Mutations in a nanobody designed against a Planktothrix calcium-binding protein

The target is a calcium-binding protein from an unclassified Planktothrix, or possibly one domain of it. The site lies in the C-terminal half of the sequence, where hydrophobic strand residues adjoin loops bearing glycines and acidic side chains.

Target sequence: MIFGGLGNDTLSGDLGNDTVLGETGNDLLVGNVGDDLLSGGSGNDNLYGGDGKDLIHGGQGDDLVDGANGDDFITGDLGNDTLNGGVGSDSLIGGQGADIFMLNPGENADFILDFVGGEDLLKLTQNYSFNQLTILQGSGTQAGNTLIQVAANNELLATLIGVPANSITANSFTLN

Starting nanobody (VHH) sequence: EVQLVESGGGLVQAGGSLRLSCVASGIDISMRAIAWYRQPPGNERDWVATINVKNPNSADSVKGRFTVSRDNAKNTLYLQMNSLEPEDTATYYCWDNILQIWGQGTLVTVSS

Structure prediction before any mutation:
Amino acid sequence: MIFGGLGNDTLSGDLGNDTVLGETGNDLLVGNVGDDLLSGGSGNDNLYGGDGKDLIHGGQGDDLVDGANGDDFITGDLGNDTLNGGVGSDSLIGGQGADIFMLNPGENADFILDFVGGEDLLKLTQNYSFNQLTILQGSGTQAGNTLIQVAANNELLATLIGVPANSITANSFTLN
Amino acid sequence: EVQLVESGGGLVQAGGSLRLSCVASGIDISMRAIAWYRQPPGNERDWVATINVKNPNSADSVKGRFTVSRDNAKNTLYLQMNSLEPEDTATYYCWDNILQIWGQGTLVTVSS
């Protein structure tokens, strides 16, 4: 277990399943290898999960979170957060505030569990734009969800759970 | 192990109301988006409603009649069904999309 306390800290878990707590201040937290628990606390924090199945909480403030490799679970909590699941099948909760969810072609699809149109935004990477996407209402076990795919090859980028597809327009995406 | 257990089904007259429960164990429902599905006799499962982490949404066929909610302290999802009609007769299931796990179901029968 690693604590930052007051001030702007840089904390690293290294190997093993670690717990890393930034507490107050604008902190940099890195889990590295292992299934880690990262919590930024208060302040505008940068959190990197690393390898493994990480559980990452931004906390209060405007946080930047990158799960990196593995199937991660990420919450932004309070504030305007930017969440990147990274490689793997990740689960993302923006929390309160206007949050940005990053969609990365080629990095496996993520589940976005709390997207709110008009409040939150999606960000396409690798020079993709909204015009290259297909926005689908799911079917079967996905019937309540929106699927976001690359139109050219049907690559799934995200599942917006519980979101009607007709609520997703170009305005749901950040400007490139 | 993760489990979803539905209850509260039964026989009800048309126009009546019923409240279903889905108790989760092994997961924290405040961090999940769990859906209700129903399977009418002899038919496929149809989506009924989902409460994602922030907002509920429901199928057009039940809008205004069914309300999904949750109690995080009890780790329980609810489906309040009002103005029931015979076509609402089905087995009702919880579904967690991330783990792809179904509950065992609870039967609702609406008599005319």

Residues are numbered sequentially along each chain, not by an antibody scheme. Each step mutates the parent, the best nanobody so far, and is compared with it. All structures and effects are computed, with no laboratory measurement behind them.

Step 1. Ala33Trp with Asn52Leu is predicted to be severely damaging. In the parent, Ala33 of CDR1 rests against target Ile161, while Asn52 of CDR2 hydrogen-bonds to the Ile161 backbone and contacts target Leu113. Tryptophan may be too bulky, and a leucine side chain cannot form that bond. The variant has no reliable pose, and this pair alone cannot separate the causes.

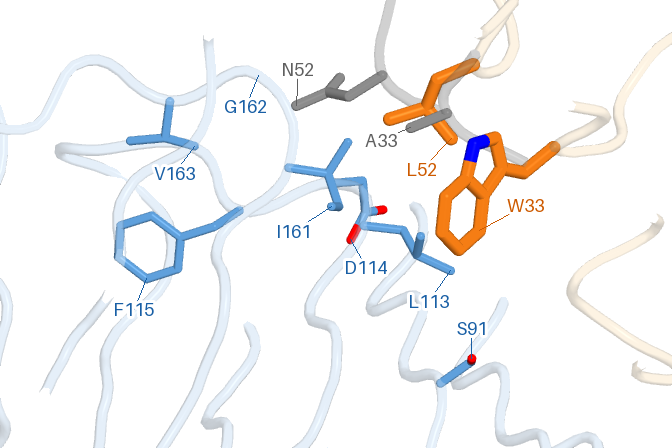
Asn52Leu and Ala33Trp near target Leu113, Ile161 and Gly162, with old side chains gray, new ones orange and target residues blue. The close-ups each come from a single predicted structure, whose polar contacts are dashed; only those that persist from model to model count as bonds in the text.

Step 2. Met31Tyr with Asn52His greatly diminishes predicted binding. Met31 of CDR1 normally lies on the hydrophobic target residues Phe73 and Ile93. Tyrosine is more rigid, and histidine may not reproduce the hydrogen-bond geometry of Asn52. No dependable complex emerges, and either mutation could be responsible.

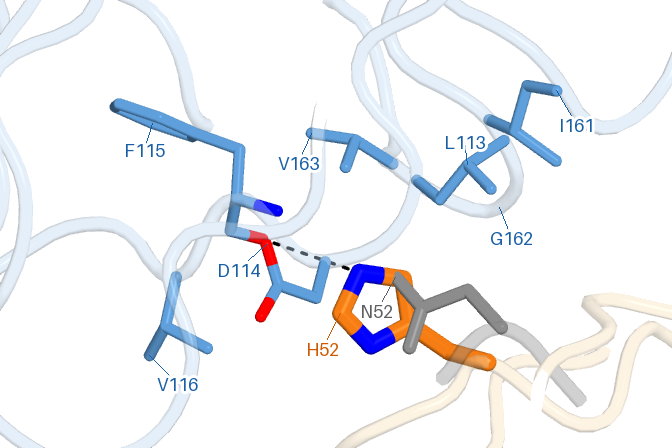
Asn52His beside target Leu113, Ile161 and Gly162.

Step 3. With Met31Phe and Trp95His, the modelled interaction gets weaker. Phe31 keeps target Ile93 but loses Phe73. In CDR3, His95 still touches target Thr141 but lacks tryptophan's hydrogen bond to its backbone, which binder Asn97 now bonds instead. In the framework, Tyr37 loses its bond to target Ala143 and Trp102 leaves Thr141. Both regions lose contacts, so neither mutation can be singled out.

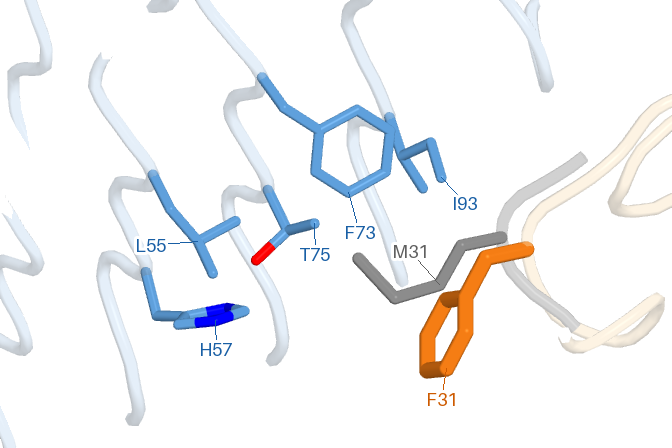
Met31Phe beside target Phe73, Thr75 and Ile93.

Step 4. Asn57Tyr with Asn97Ser is predicted to destabilize the complex sharply, leaving its arrangement uncertain. In the parent, Asn57 of CDR2 touches target Pro164, and Asn97 of CDR3 hydrogen-bonds to target Gln142. Serine may be too short for that bond, or tyrosine may fit poorly beside the proline.

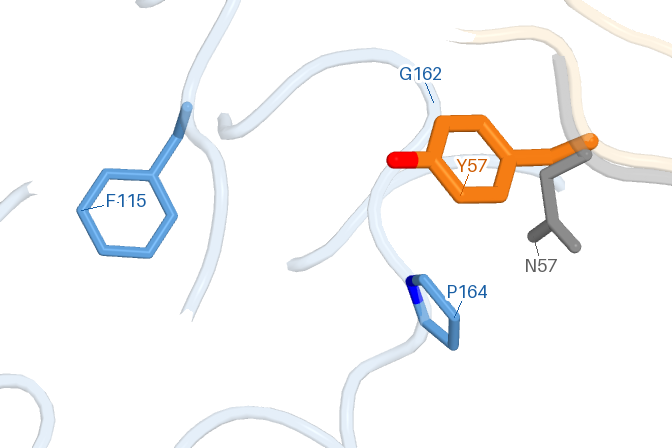
Asn57Tyr, laid onto the parent's pose, near target Phe115, Gly162 and Pro164.

Step 5. Trp95Leu is predicted to be tolerated, with about the same result as the parent, which is kept. Leucine packs against target Thr141 without the backbone hydrogen bond. Binder Asn97 exchanges its bond to target Gln142 for one to the Thr141 backbone, and binder Gln100 also bonds to Thr141. These neighbours may compensate for the missing indole.

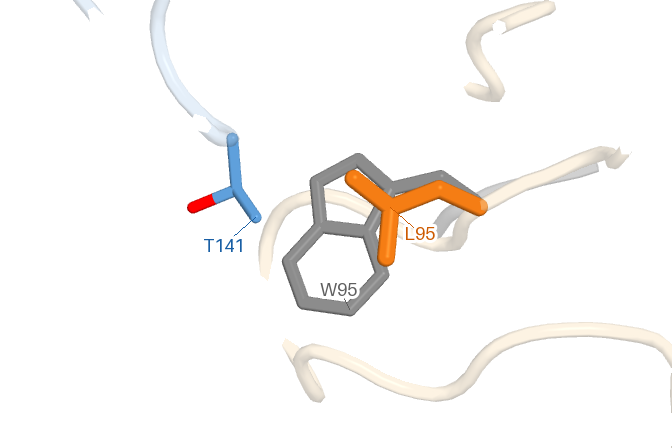
Trp95Leu beside target Thr141.

Step 6. Predicted binding is greatly reduced by Met31Ser with Trp95Val, and the nanobody cannot be placed with confidence. Small, polar serine probably covers target Phe73 and Ile93 poorly, while valine has less reach toward target Thr141 than tryptophan or leucine. Their separate effects are unknown.

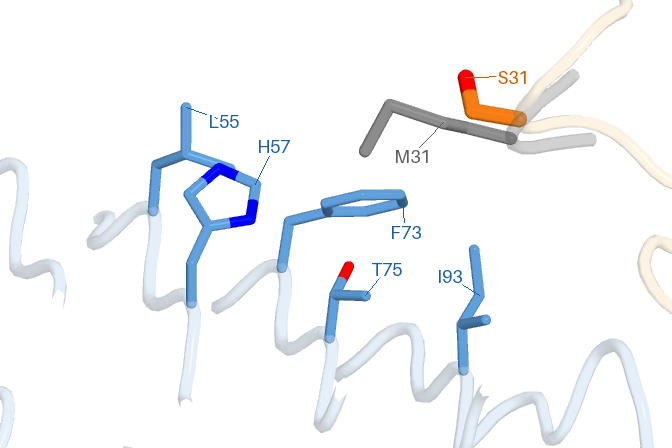
Met31Ser near target Phe73 and Ile93.

Step 7. Ile98Phe alone is predicted to be severely damaging. Ile98 of CDR3 sits against target Phe111 and Leu113, and the variant yields no trustworthy pose. Phenylalanine is also hydrophobic, so the likely problem is the size or shape of its ring.

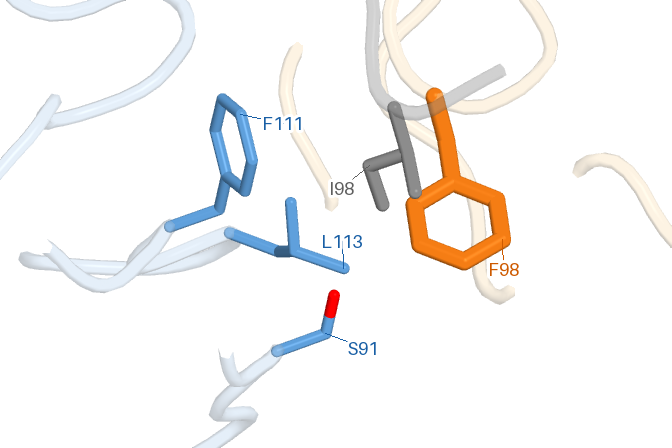
Ile98Phe near target Ser91, Phe111 and Leu113.

Step 8. Thr50Val is predicted to diminish binding. Thr50 of CDR2 packs against target Gly162, whereas valine only grazes Gly144, Ile161 and Gly162. The two side chains are similar in shape, which suggests that the hydroxyl helps position this residue, although no hydrogen bond from it to the target is seen.

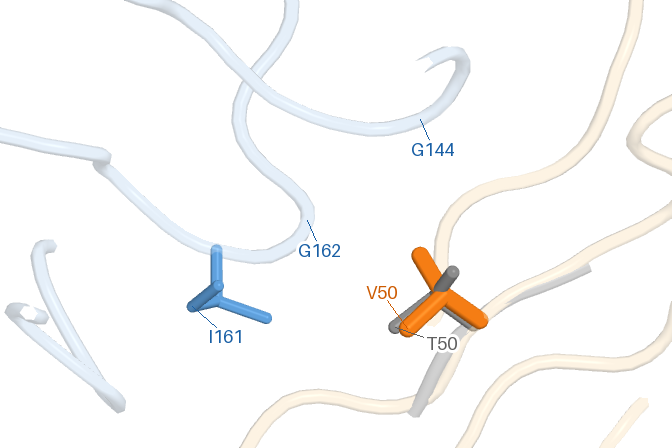
Thr50Val near target Gly144, Ile161 and Gly162.

Step 9. Met31Leu leaves predicted binding essentially unchanged, and the parent is retained. Like methionine, leucine contacts both Phe73 and Ile93 of the target. An aliphatic side chain of similar size appears sufficient for this patch.

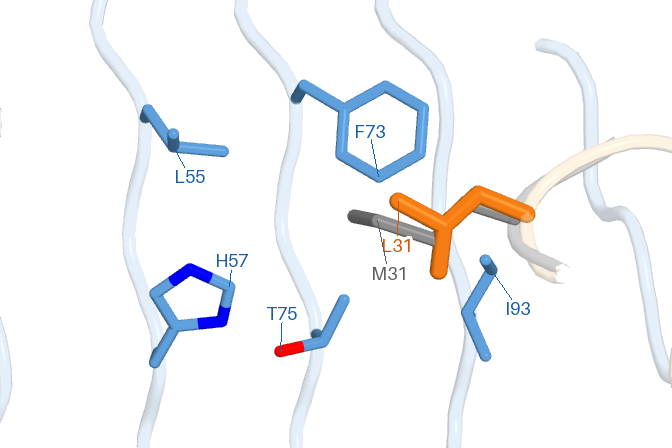
Met31Leu beside target Phe73 and Ile93.

Step 10. Met31Trp with Asn57Trp makes the modelled interaction weaker. Trp31 retains target Phe73 and Ile93 and adds Thr75. Trp57 spreads from target Pro164 onto Gln137, Gly144, Gly162 and Val163, hydrogen-bonding to the backbone of both glycines. Binder Tyr37, however, loses its bond to target Ala143. The large rings may displace the nanobody a little, but the mostly added contacts do not explain the decline.

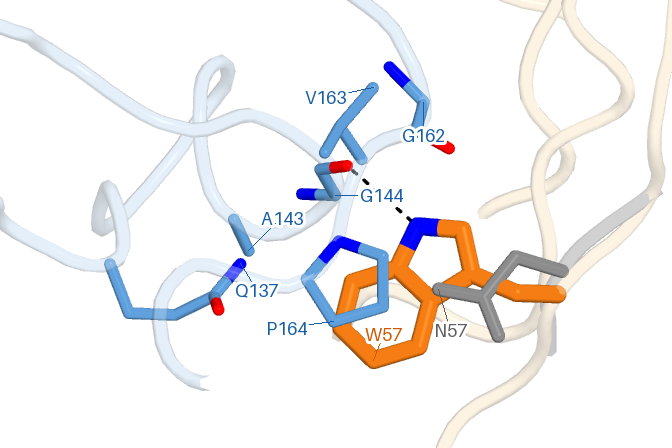
Asn57Trp among target Gln137, Gly144, Gly162, Val163 and Pro164.

Step 11. Lys54Tyr with Asn57Lys is predicted to destabilize the complex greatly, and no clear binding mode remains. Lys54 of CDR2 forms salt bridges with target Asp114, Glu119 and Asp120, hydrogen-bonds to the Gly95 backbone and lies along Val116. Tyrosine cannot supply its charge, and a lysine at 57 evidently does not make up for the change. Loss of the salt bridges is a plausible cause, but it is not isolated.

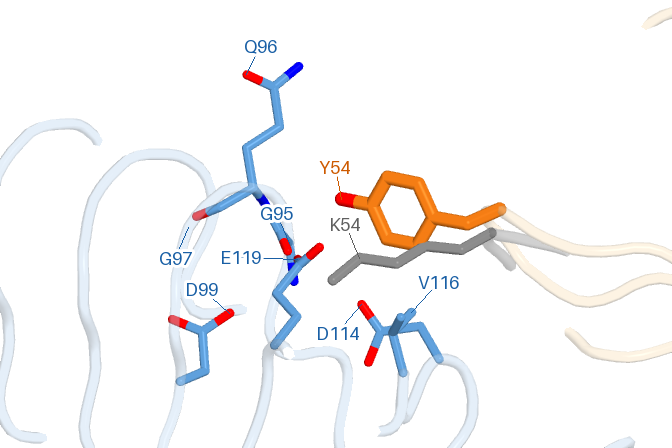
Lys54Tyr, laid onto the parent's pose, near target Gly95, Asp114, Val116 and Glu119.

Step 12. Asn52Leu by itself sharply reduces predicted binding, again without a reliable pose. Leucine could still touch target Leu113, but it offers no hydrogen bond to the Ile161 backbone. Together with step 2, this suggests a need for the compact amide of asparagine. The mutation suffices to account for step 1, leaving the effect of Ala33Trp unknown.

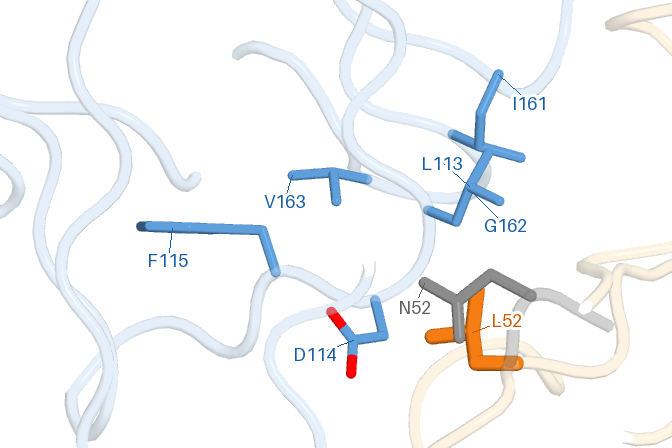
Asn52Leu beside target Leu113, Ile161 and Gly162.

Step 13. Asn57Asp is predicted to be damaging. Aspartate contacts target Pro164 just as asparagine does, so the contacts offer no explanation. A negative charge may be unwelcome near an acidic target, but this is speculative.

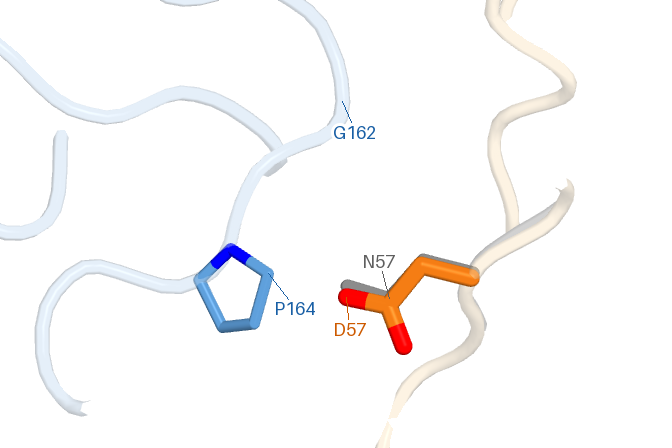
Asn57Asp near target Gly162 and Pro164.

Step 14. Ile98Val is predicted to be advantageous, and the variant becomes the parent. Valine stays on target Phe111 but no longer packs against Leu113. Given the result with phenylalanine in step 7, space here is probably tight, and removing a methyl group may let CDR3 settle more comfortably.

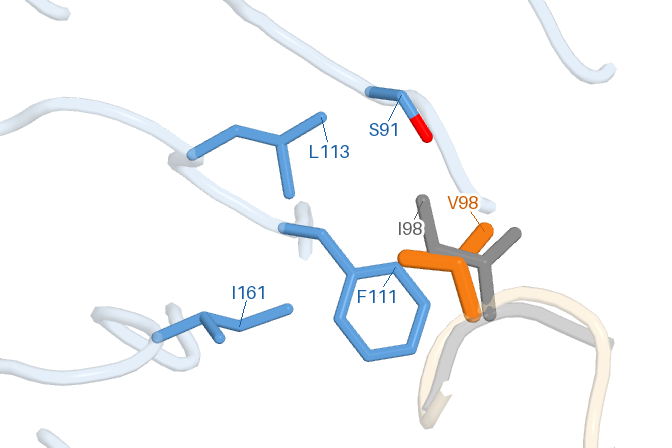
Ile98Val near target Phe111 and Leu113.

Step 15. Met31Leu with Pro56Thr is predicted to boost binding, and both are carried forward alongside Val98. Leu31 preserves the contacts with target Phe73 and Ile93. Position 56 in CDR2 has no consistent target contact as either proline or threonine. Met31Leu was neutral in the earlier parent, so a change in CDR2 backbone freedom may contribute, but Pro56Thr is not tested alone and the contacts do not account for the gain.

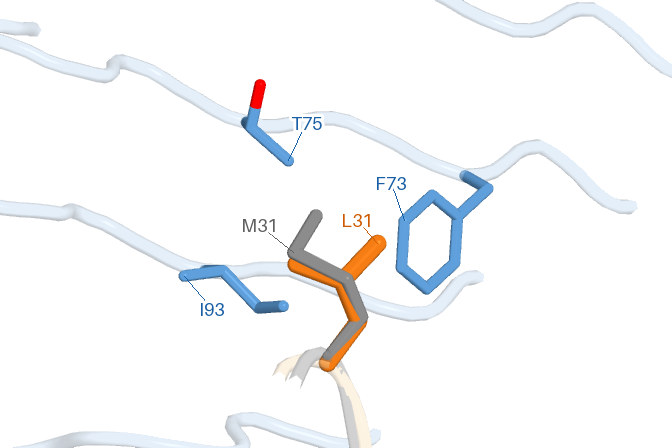
Met31Leu beside target Phe73, Thr75 and Ile93.

Step 16. Asn57Asp in this parent is predicted to be tolerated, with no clear change, and is not kept. Contact with target Pro164 becomes marginal, with only a light touch on Gly162. The contrast with step 13 suggests that the effect depends on the surrounding sequence, perhaps the adjacent Thr56, and argues against a general charge penalty.

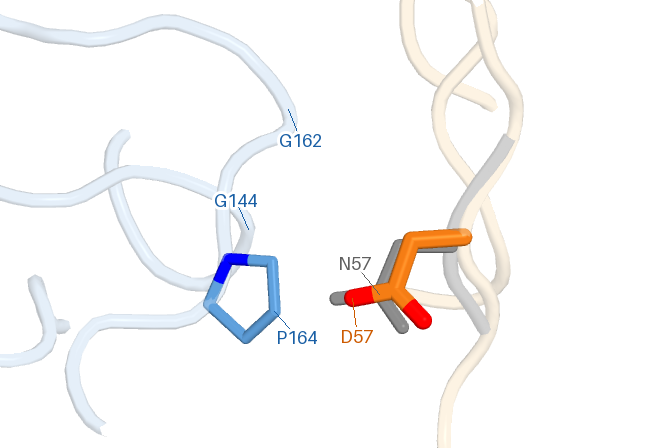
Asn57Asp near target Gly144, Gly162 and Pro164.

Step 17. With Asn55Trp, predicted binding is reduced, so the parent stands. Asn55 of CDR2 only brushes target Phe115 and Val116, while tryptophan packs against Val116. That firmer contact does not explain the outcome; the large ring may disturb the loop next to binder Lys54.

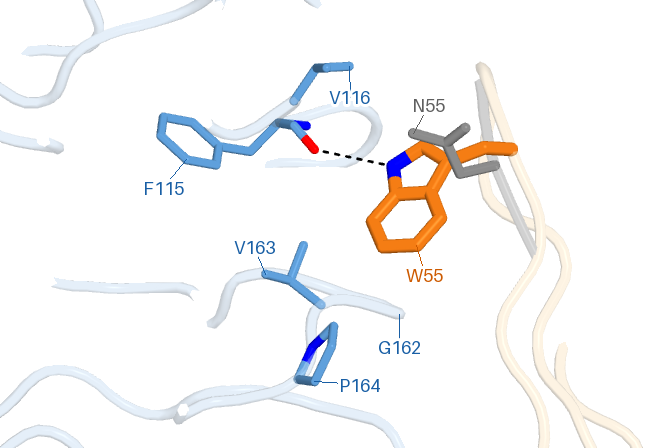
Asn55Trp near target Phe115, Val116 and Pro164.

The best design is that of step 15, carrying Met31Leu, Pro56Thr and Ile98Val. Its predicted binding is greatly improved over the start, although confidence in the modelled interface is moderate.

Final nanobody sequence: EVQLVESGGGLVQAGGSLRLSCVASGIDISLRAIAWYRQPPGNERDWVATINVKNTNSADSVKGRFTVSRDNAKNTLYLQMNSLEPEDTATYYCWDNVLQIWGQGTLVTVSS

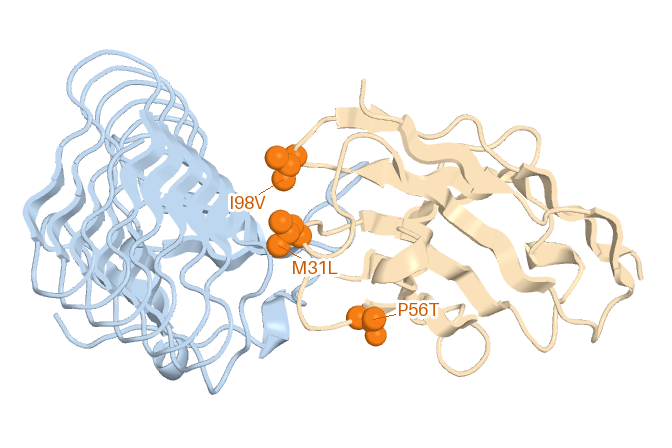
The final complex, with the target pale blue, the nanobody pale orange and side chains that differ from the start as orange spheres.

Against this target, the predictions favor a CDR2 that retains Asn52 for the target Ile161 backbone and Thr50 against target Gly162. They are also consistent with keeping a positive Lys54 among target Asp114, Glu119 and Asp120. Binder Val53, which pairs with the target Leu113 backbone, and framework Tyr37 and Trp47, which meet the target loop from Gly140 to Gly144, support the modelled interface but are untested.

The hydrophobic positions appear to suit modest side chains: leucine or methionine at binder position 31 for target Phe73 and Ile93, and valine at 98 for target Phe111. Tryptophan or leucine serves at 95 against target Thr141. Threonine at 56 is favored in combination with Leu31, and no replacement improves on Asn57.

The predictions disfavor leucine at 52, valine at 50, phenylalanine at 98 and tryptophan at 55. Every variant that introduces an aromatic ring fares worse, even when it adds contacts, although most carry a second mutation that may share the responsibility.